Client: The site on this universal stress protein from Hymenobacteraceae mixes exposed leucines, polar and charged side chains, and a strand's backbone. How can a nanobody cover the greasy parts while satisfying the polar ones?

The target is: MLVAVDADAFTLNAATRALTPLLGAWSAAYSVVHVTARDDSPGLQGQLALNHLRASGLLPATVPLELYEAPSVEPAAGVLATLDDTRADLLVLIARPRSFLGQLFHRSVTAHILRGCWVPVLLLPAEA

The starting nanobody is: QVQLQESGGGLVQAGSSLRLACAATGSDYSIYIMGWYRQAPGKQRGMVAIIDSRGDTDYADSVKGRFTISRDNAKNTVYLQMNSLKPEDTATYYCHAAAFGRRGRIVYAYEYWGQGTQVTVSS

Folding the sequences together gives this model.
């Protein structure tokens, strides 16, 4: 499965926490795509995104995660390209409350991903 | 593949200092993050401090002002200066590194972990 995140911390709600056993049993391979603003090299923000995802409890603490970086200028295209490259069979999007900080989860970006996606999409609500 | 060699752990009394070191070897990937994580018995492994190749850092709140991370990019070596140690700092400390590669516009990152070094702080 592929999980799309930004660098901001998030907290799962009770309904999302109830799904974590199913997500932990889903696949042997877990990939993470982080949509980052401009830089030809990854930096601190990608690692913070991974650390926040692990702290959220969405996935088992022991599973290996592969991190992918996608440029924020075309966030939907970056997520879909990563989905193709990883051959993931499920896309997970973390939907935050309406916020000016959640560029990946803006309605237009989410709609673009959903139009172009060829695998099931799980849209998980999260708190800021 | 990257291999991480940790050193500098041990048993010390509260208020003492320790310096951890970790050298990364054996990779043709670019290492962009190095850091230290710790795990006490019965707890999840958590971030202590991370540093990128530009020198930007982040720390866990519980160690801010007491611990300092530093890095020698030429040697791919990271250091953790631990001052004013408390019994709550007792844990296995793991070195972490992340390297990246490119395929077209996609950047791939890989994580590597050391075997861990024990730090025990007695009261």

Consultant: All structures and outcomes here are computed; none is measured. Numbering runs sequentially along each chain, without an antibody scheme. Each trial is compared with the template, the best design so far.

Client: What happens with the binder replacements Asp58 to Thr, Phe100 to Glu and Glu111 to Asp?

Consultant: They are predicted to weaken binding greatly. In the template, Asp58 touches target Leu48, Phe100 rests on target Ser41 and Pro42, and Glu111 bonds to target Gln47 and Arg54. The variant has no reliable pose, and no single cause can be identified.

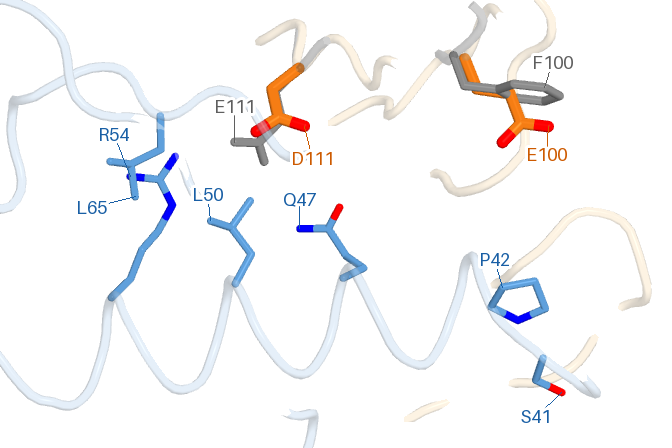
Glu111 to Asp and Phe100 to Glu near target Pro42, Gln47 and Arg54, with old side chains gray, new ones orange and target residues blue. In every panel, a dashed line is a polar contact in that particular model; the text counts only contacts that most of the models share.

Client: And Glu111 to Leu alone?

Consultant: The calculation strongly disfavors it and finds no dependable pose. Leucine can neither form the salt bridge with target Arg54 nor hydrogen-bond to target Gln47, which suggests that this polar pairing anchors the binder.

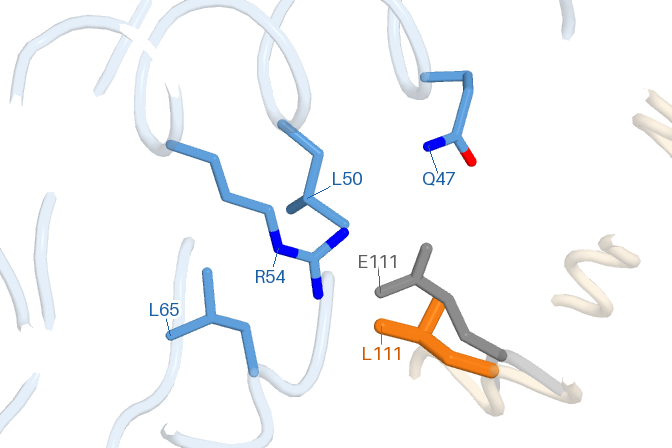
Glu111 to Leu, laid onto the template's pose, near target Gln47 and Arg54.

Client: What about Ile33 to Val, binder Arg54 to Gly and Tyr108 to Phe?

Consultant: Together they are predicted to be neutral, so the template stays. Valine keeps target Gln47 but loses Leu44, and binder position 54 has no steady partner either way. Phenylalanine still lies against target Tyr68, so the hydroxyl seems dispensable.

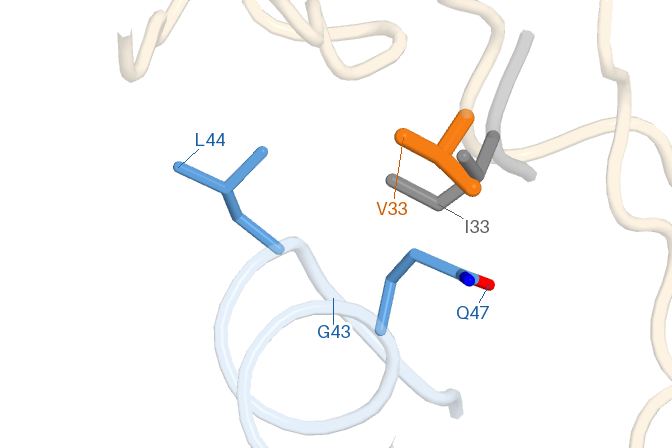
Ile33 to Val beside target Gly43, Leu44 and Gln47.

Client: How does Ala98 to Val fare?

Consultant: A weaker binder is expected. Both residues only graze target Gln47, but binder Phe100 loses target Pro42, and binder Glu111 loses its hydrogen bond to Gln47. The branched side chain may displace its neighbors.

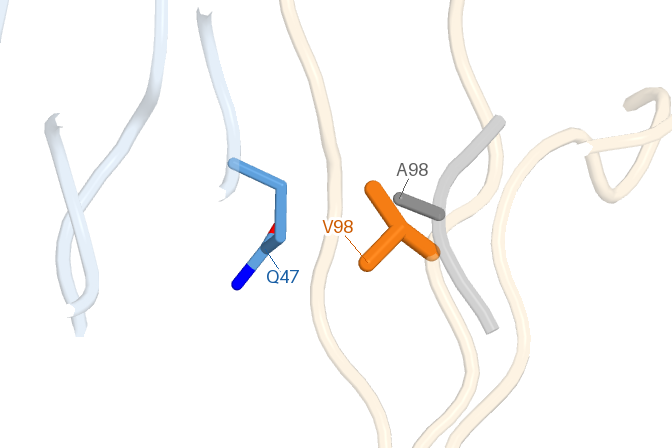
Ala98 to Val beside target Gln47.

Client: And Arg103 to His?

Consultant: The predicted effect is neutral, and arginine stays. Its salt bridge with target Asp85 becomes simple packing, and binder Glu111 again loses its hydrogen bond to target Gln47. Neither bond appears essential.

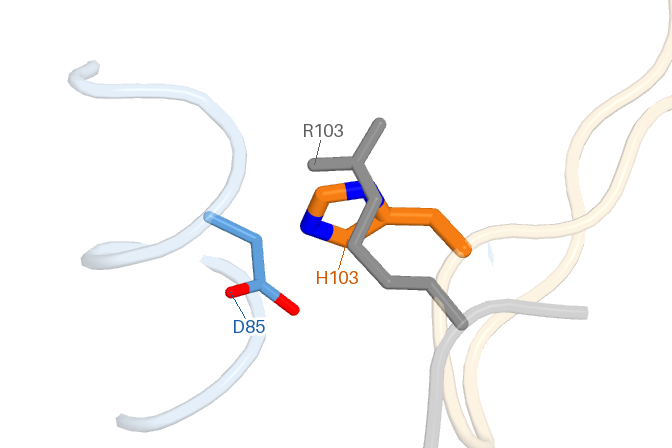
Arg103 to His beside target Asp85.

Client: What of Asp52 to Pro, Tyr108 to Trp and Glu111 to Ser?

Consultant: This set is predicted to be highly deleterious, leaving no trustworthy pose. In the template, Asp52 skims target Gly43 and Leu44, and Tyr108 meets target Tyr68. Serine cannot replace the salt bridge to target Arg54, a plausible cause, though the other replacements may contribute.

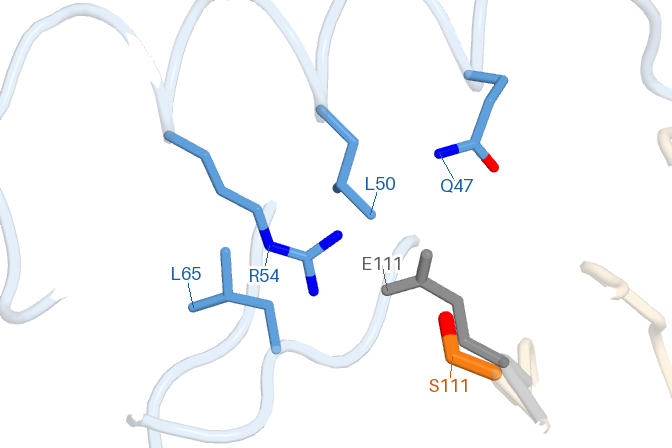
Glu111 to Ser, laid onto the template's pose, near target Gln47 and Arg54.

Client: Suppose we make binder Arg54 to Leu, Thr57 to Ile and Asp58 to Pro?

Consultant: Expect a much weaker binder, with no settled pose. Of these CDR2 residues, only Asp58 has a firm contact, with target Leu48. Proline might distort the backbone there, but its effect is not isolated.

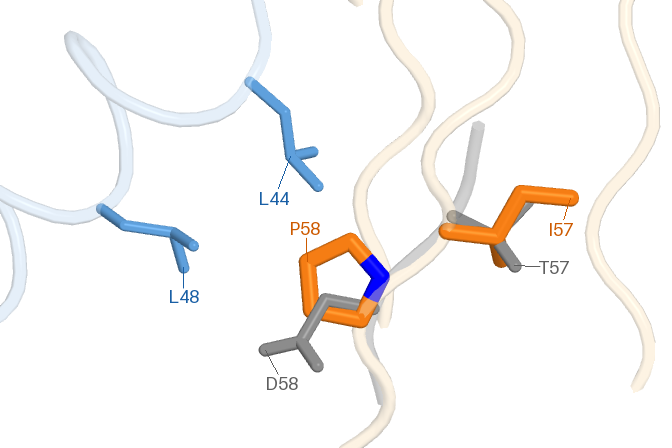
Asp58 to Pro and Thr57 to Ile, laid onto the template's pose, near target Leu44 and Leu48.

Client: What about Ile50 to Phe, Asp58 to Leu and Arg105 to Pro?

Consultant: They are predicted to weaken binding, and the pose is uncertain. In the template, Ile50 fits against target Leu44, Gln47 and Leu48, where a ring might be too bulky. Removing Asp58 from target Leu48, or stiffening the loop near target Pro71, could also matter.

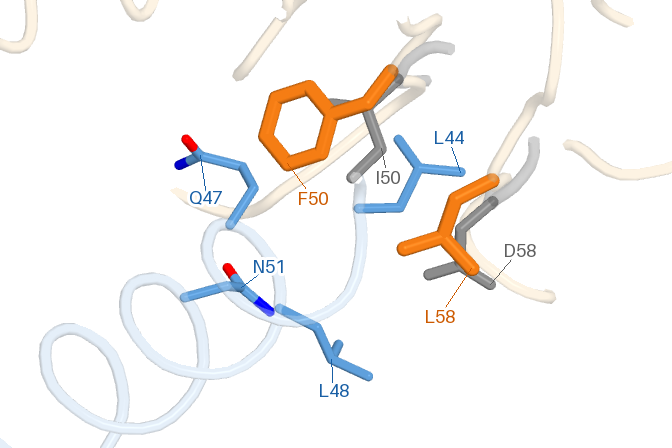
Ile50 to Phe and Asp58 to Leu near target Leu44, Gln47 and Leu48.

Client: And Ile33 to Thr, Ala98 to Val and Ala109 to His?

Consultant: The calculation disfavors them and yields no reliable pose. Val98 is already unfavorable alone. Ile33 normally covers target Leu44 and Gln47, while Ala109 pairs backbone to backbone with target Leu67, possibly leaving little room for histidine.

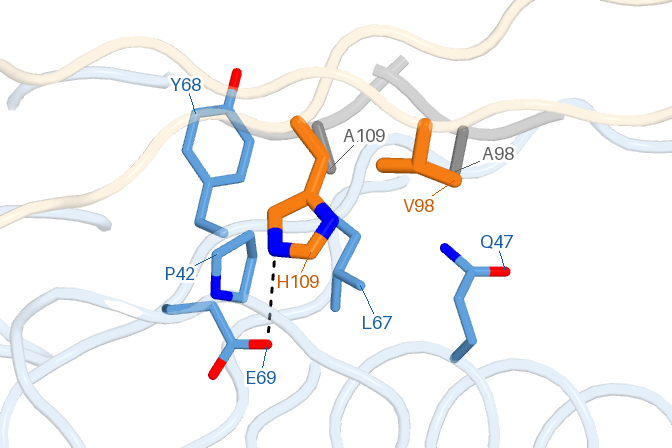
Ala109 to His and Ala98 to Val near target Gln47 and Leu67.

Client: How about Tyr32 to Phe, Ile33 to Thr and binder Arg54 to Asp?

Consultant: Binding is predicted to weaken sharply, without a credible pose. In the template, Tyr32 and Ile33 cover target Pro42 through Leu44, plus Gln47, while binder Arg54 has no steady partner. These contacts do not explain so large a drop.

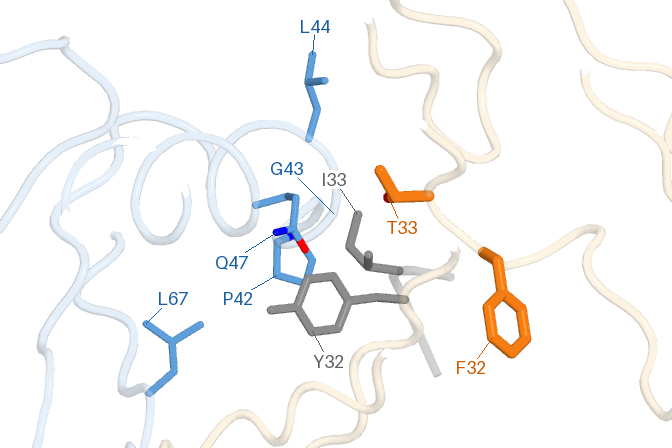
Ile33 to Thr and Tyr32 to Phe near target Pro42, Gly43, Leu44 and Gln47.

Client: What comes of Thr57 to Val, Phe100 to Tyr and Ile106 to Leu?

Consultant: They are predicted to be beneficial, and all three enter the template. Leu106 keeps target Tyr68 and also reaches Thr82 and Asp85, while binder Arg103 gains a hydrogen bond to that tyrosine. Tyr100 retains target Pro42 but not Ser41, and position 57 still only brushes target Leu44. Leucine's broader contact may help, though the credit cannot be divided.

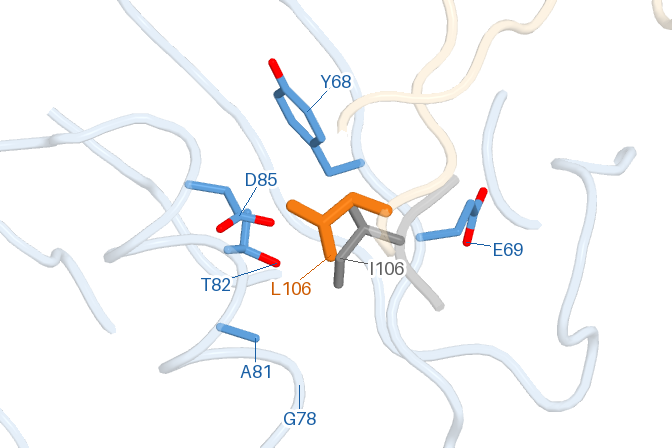
Ile106 to Leu near target Tyr68, Thr82 and Asp85.

Client: And Arg105 to Tyr?

Consultant: It is predicted to be neutral and is not adopted. Arginine touches target Ala81; tyrosine adds target Pro71 and a hydrogen bond to the backbone of Ala77. Binder Arg54 also gains target Arg38 and Ser41, yet the added contacts bring no clear advantage.

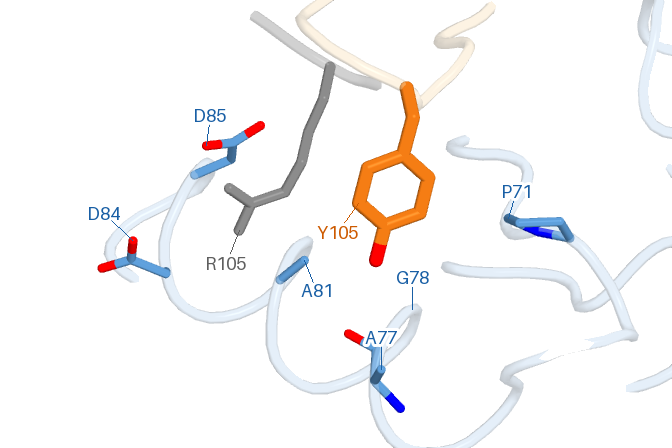
Arg105 to Tyr near target Pro71, Ala77 and Ala81.

Client: What about Val57 to Thr, Arg105 to Tyr and Val107 to Trp?

Consultant: This combination is expected to be a stronger binder and becomes the template. Trp107 keeps valine's contact with target Pro42 and backbone bond to Glu69, while spreading over target Asp39, Asp40 and Ser41. Tyr105 sits on target Pro71, Gly78 and Ala81, and several contacts with target Gln47 disappear. Since Tyr105 alone is neutral and position 57 remains marginal, the large indole ring is the likeliest contributor, though it is not tested alone.

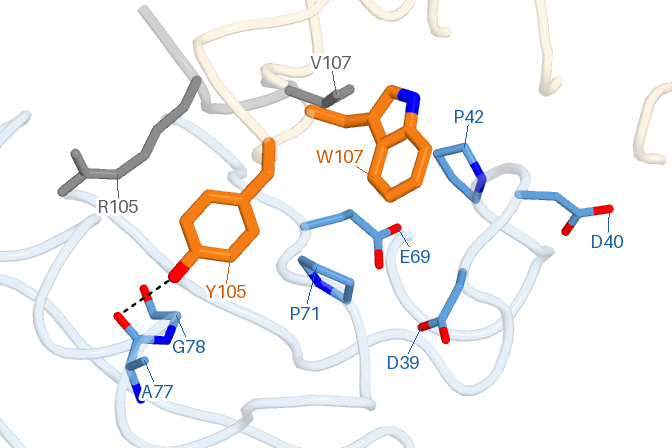
Val107 to Trp and Arg105 to Tyr near target Asp39, Pro42, Glu69 and Pro71.

Client: What does Ile33 to Thr do by itself?

Consultant: The calculation shows no real preference, so isoleucine stays. Threonine keeps target Leu44 and Gln47 but loses Gly43, and binder Trp107 leaves target Asp39 and Asp40. This template apparently tolerates a smaller, polar branch here.

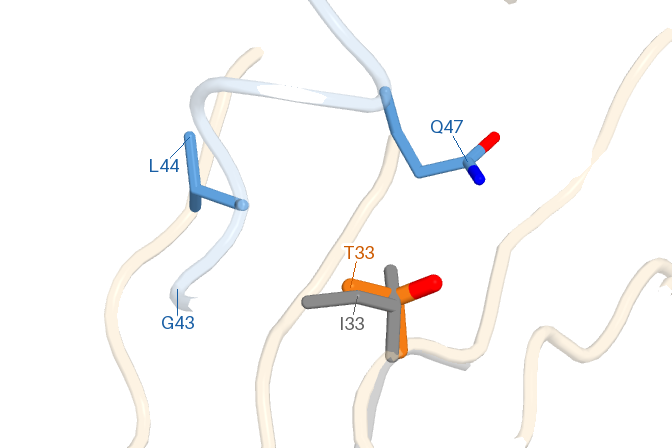
Ile33 to Thr beside target Gly43, Leu44 and Gln47.

Client: And Tyr108 to Lys?

Consultant: It is predicted to strengthen binding and is kept. Tyrosine merely packs against target Glu66 and Tyr68. Lysine still lies along Tyr68 and forms a salt bridge with Glu66. That charge pairing probably outweighs binder Trp107 losing target Ser41.

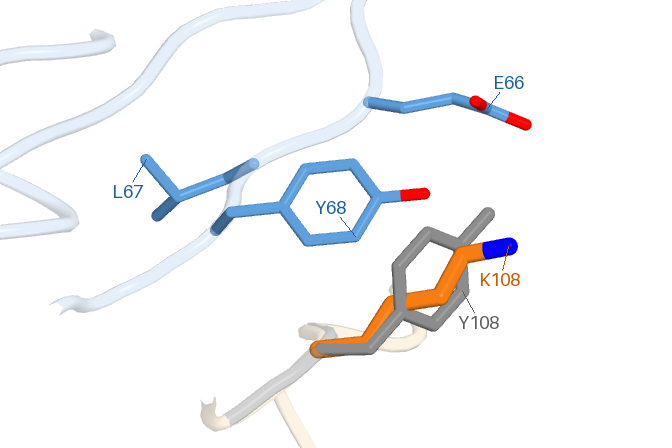
Tyr108 to Lys beside target Glu66 and Tyr68.

Client: Which design is best overall?

Consultant: That one, predicted to bind far more strongly than the start, with a confidently modelled interface. It carries Tyr100, Tyr105, Leu106, Trp107 and Lys108, all in CDR3.

Its sequence is: QVQLQESGGGLVQAGSSLRLACAATGSDYSIYIMGWYRQAPGKQRGMVAIIDSRGDTDYADSVKGRFTISRDNAKNTVYLQMNSLKPEDTATYYCHAAAYGRRGYLWKAYEYWGQGTQVTVSS

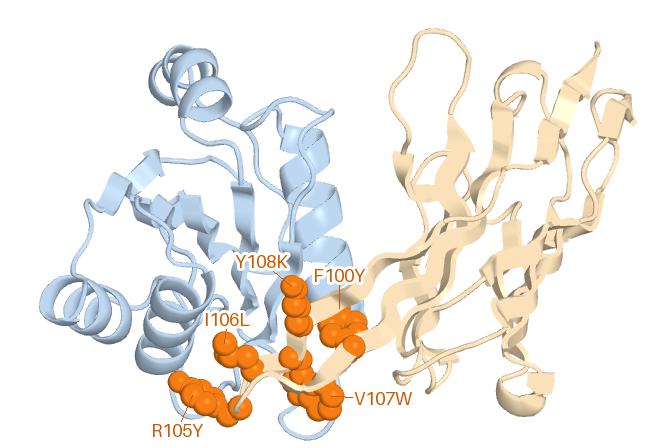
The whole final complex, with the target pale blue, the binder pale orange and side chains that differ from the start as orange spheres.

Client: What does this target want from a binder?

Consultant: The predictions favor a CDR3 that pairs its backbone with target Leu67 and Glu69 through binder positions 109 and 107, flanked by complementary charges: Glu111 for target Arg54 and Lys108 for target Glu66. In combination, they favor aromatics at binder positions 100 and 107 over target Pro42, and leucine at 106 against target Thr82. Binder Ile33 and Ile50 cover the helix around target Leu44, although 33 and 103 tolerate some change.

They argue against losing the glutamate at binder position 111 or enlarging Ala98 to valine. CDR2 prolines, Phe50 and His109 also warrant caution, but appear only in disfavored combinations.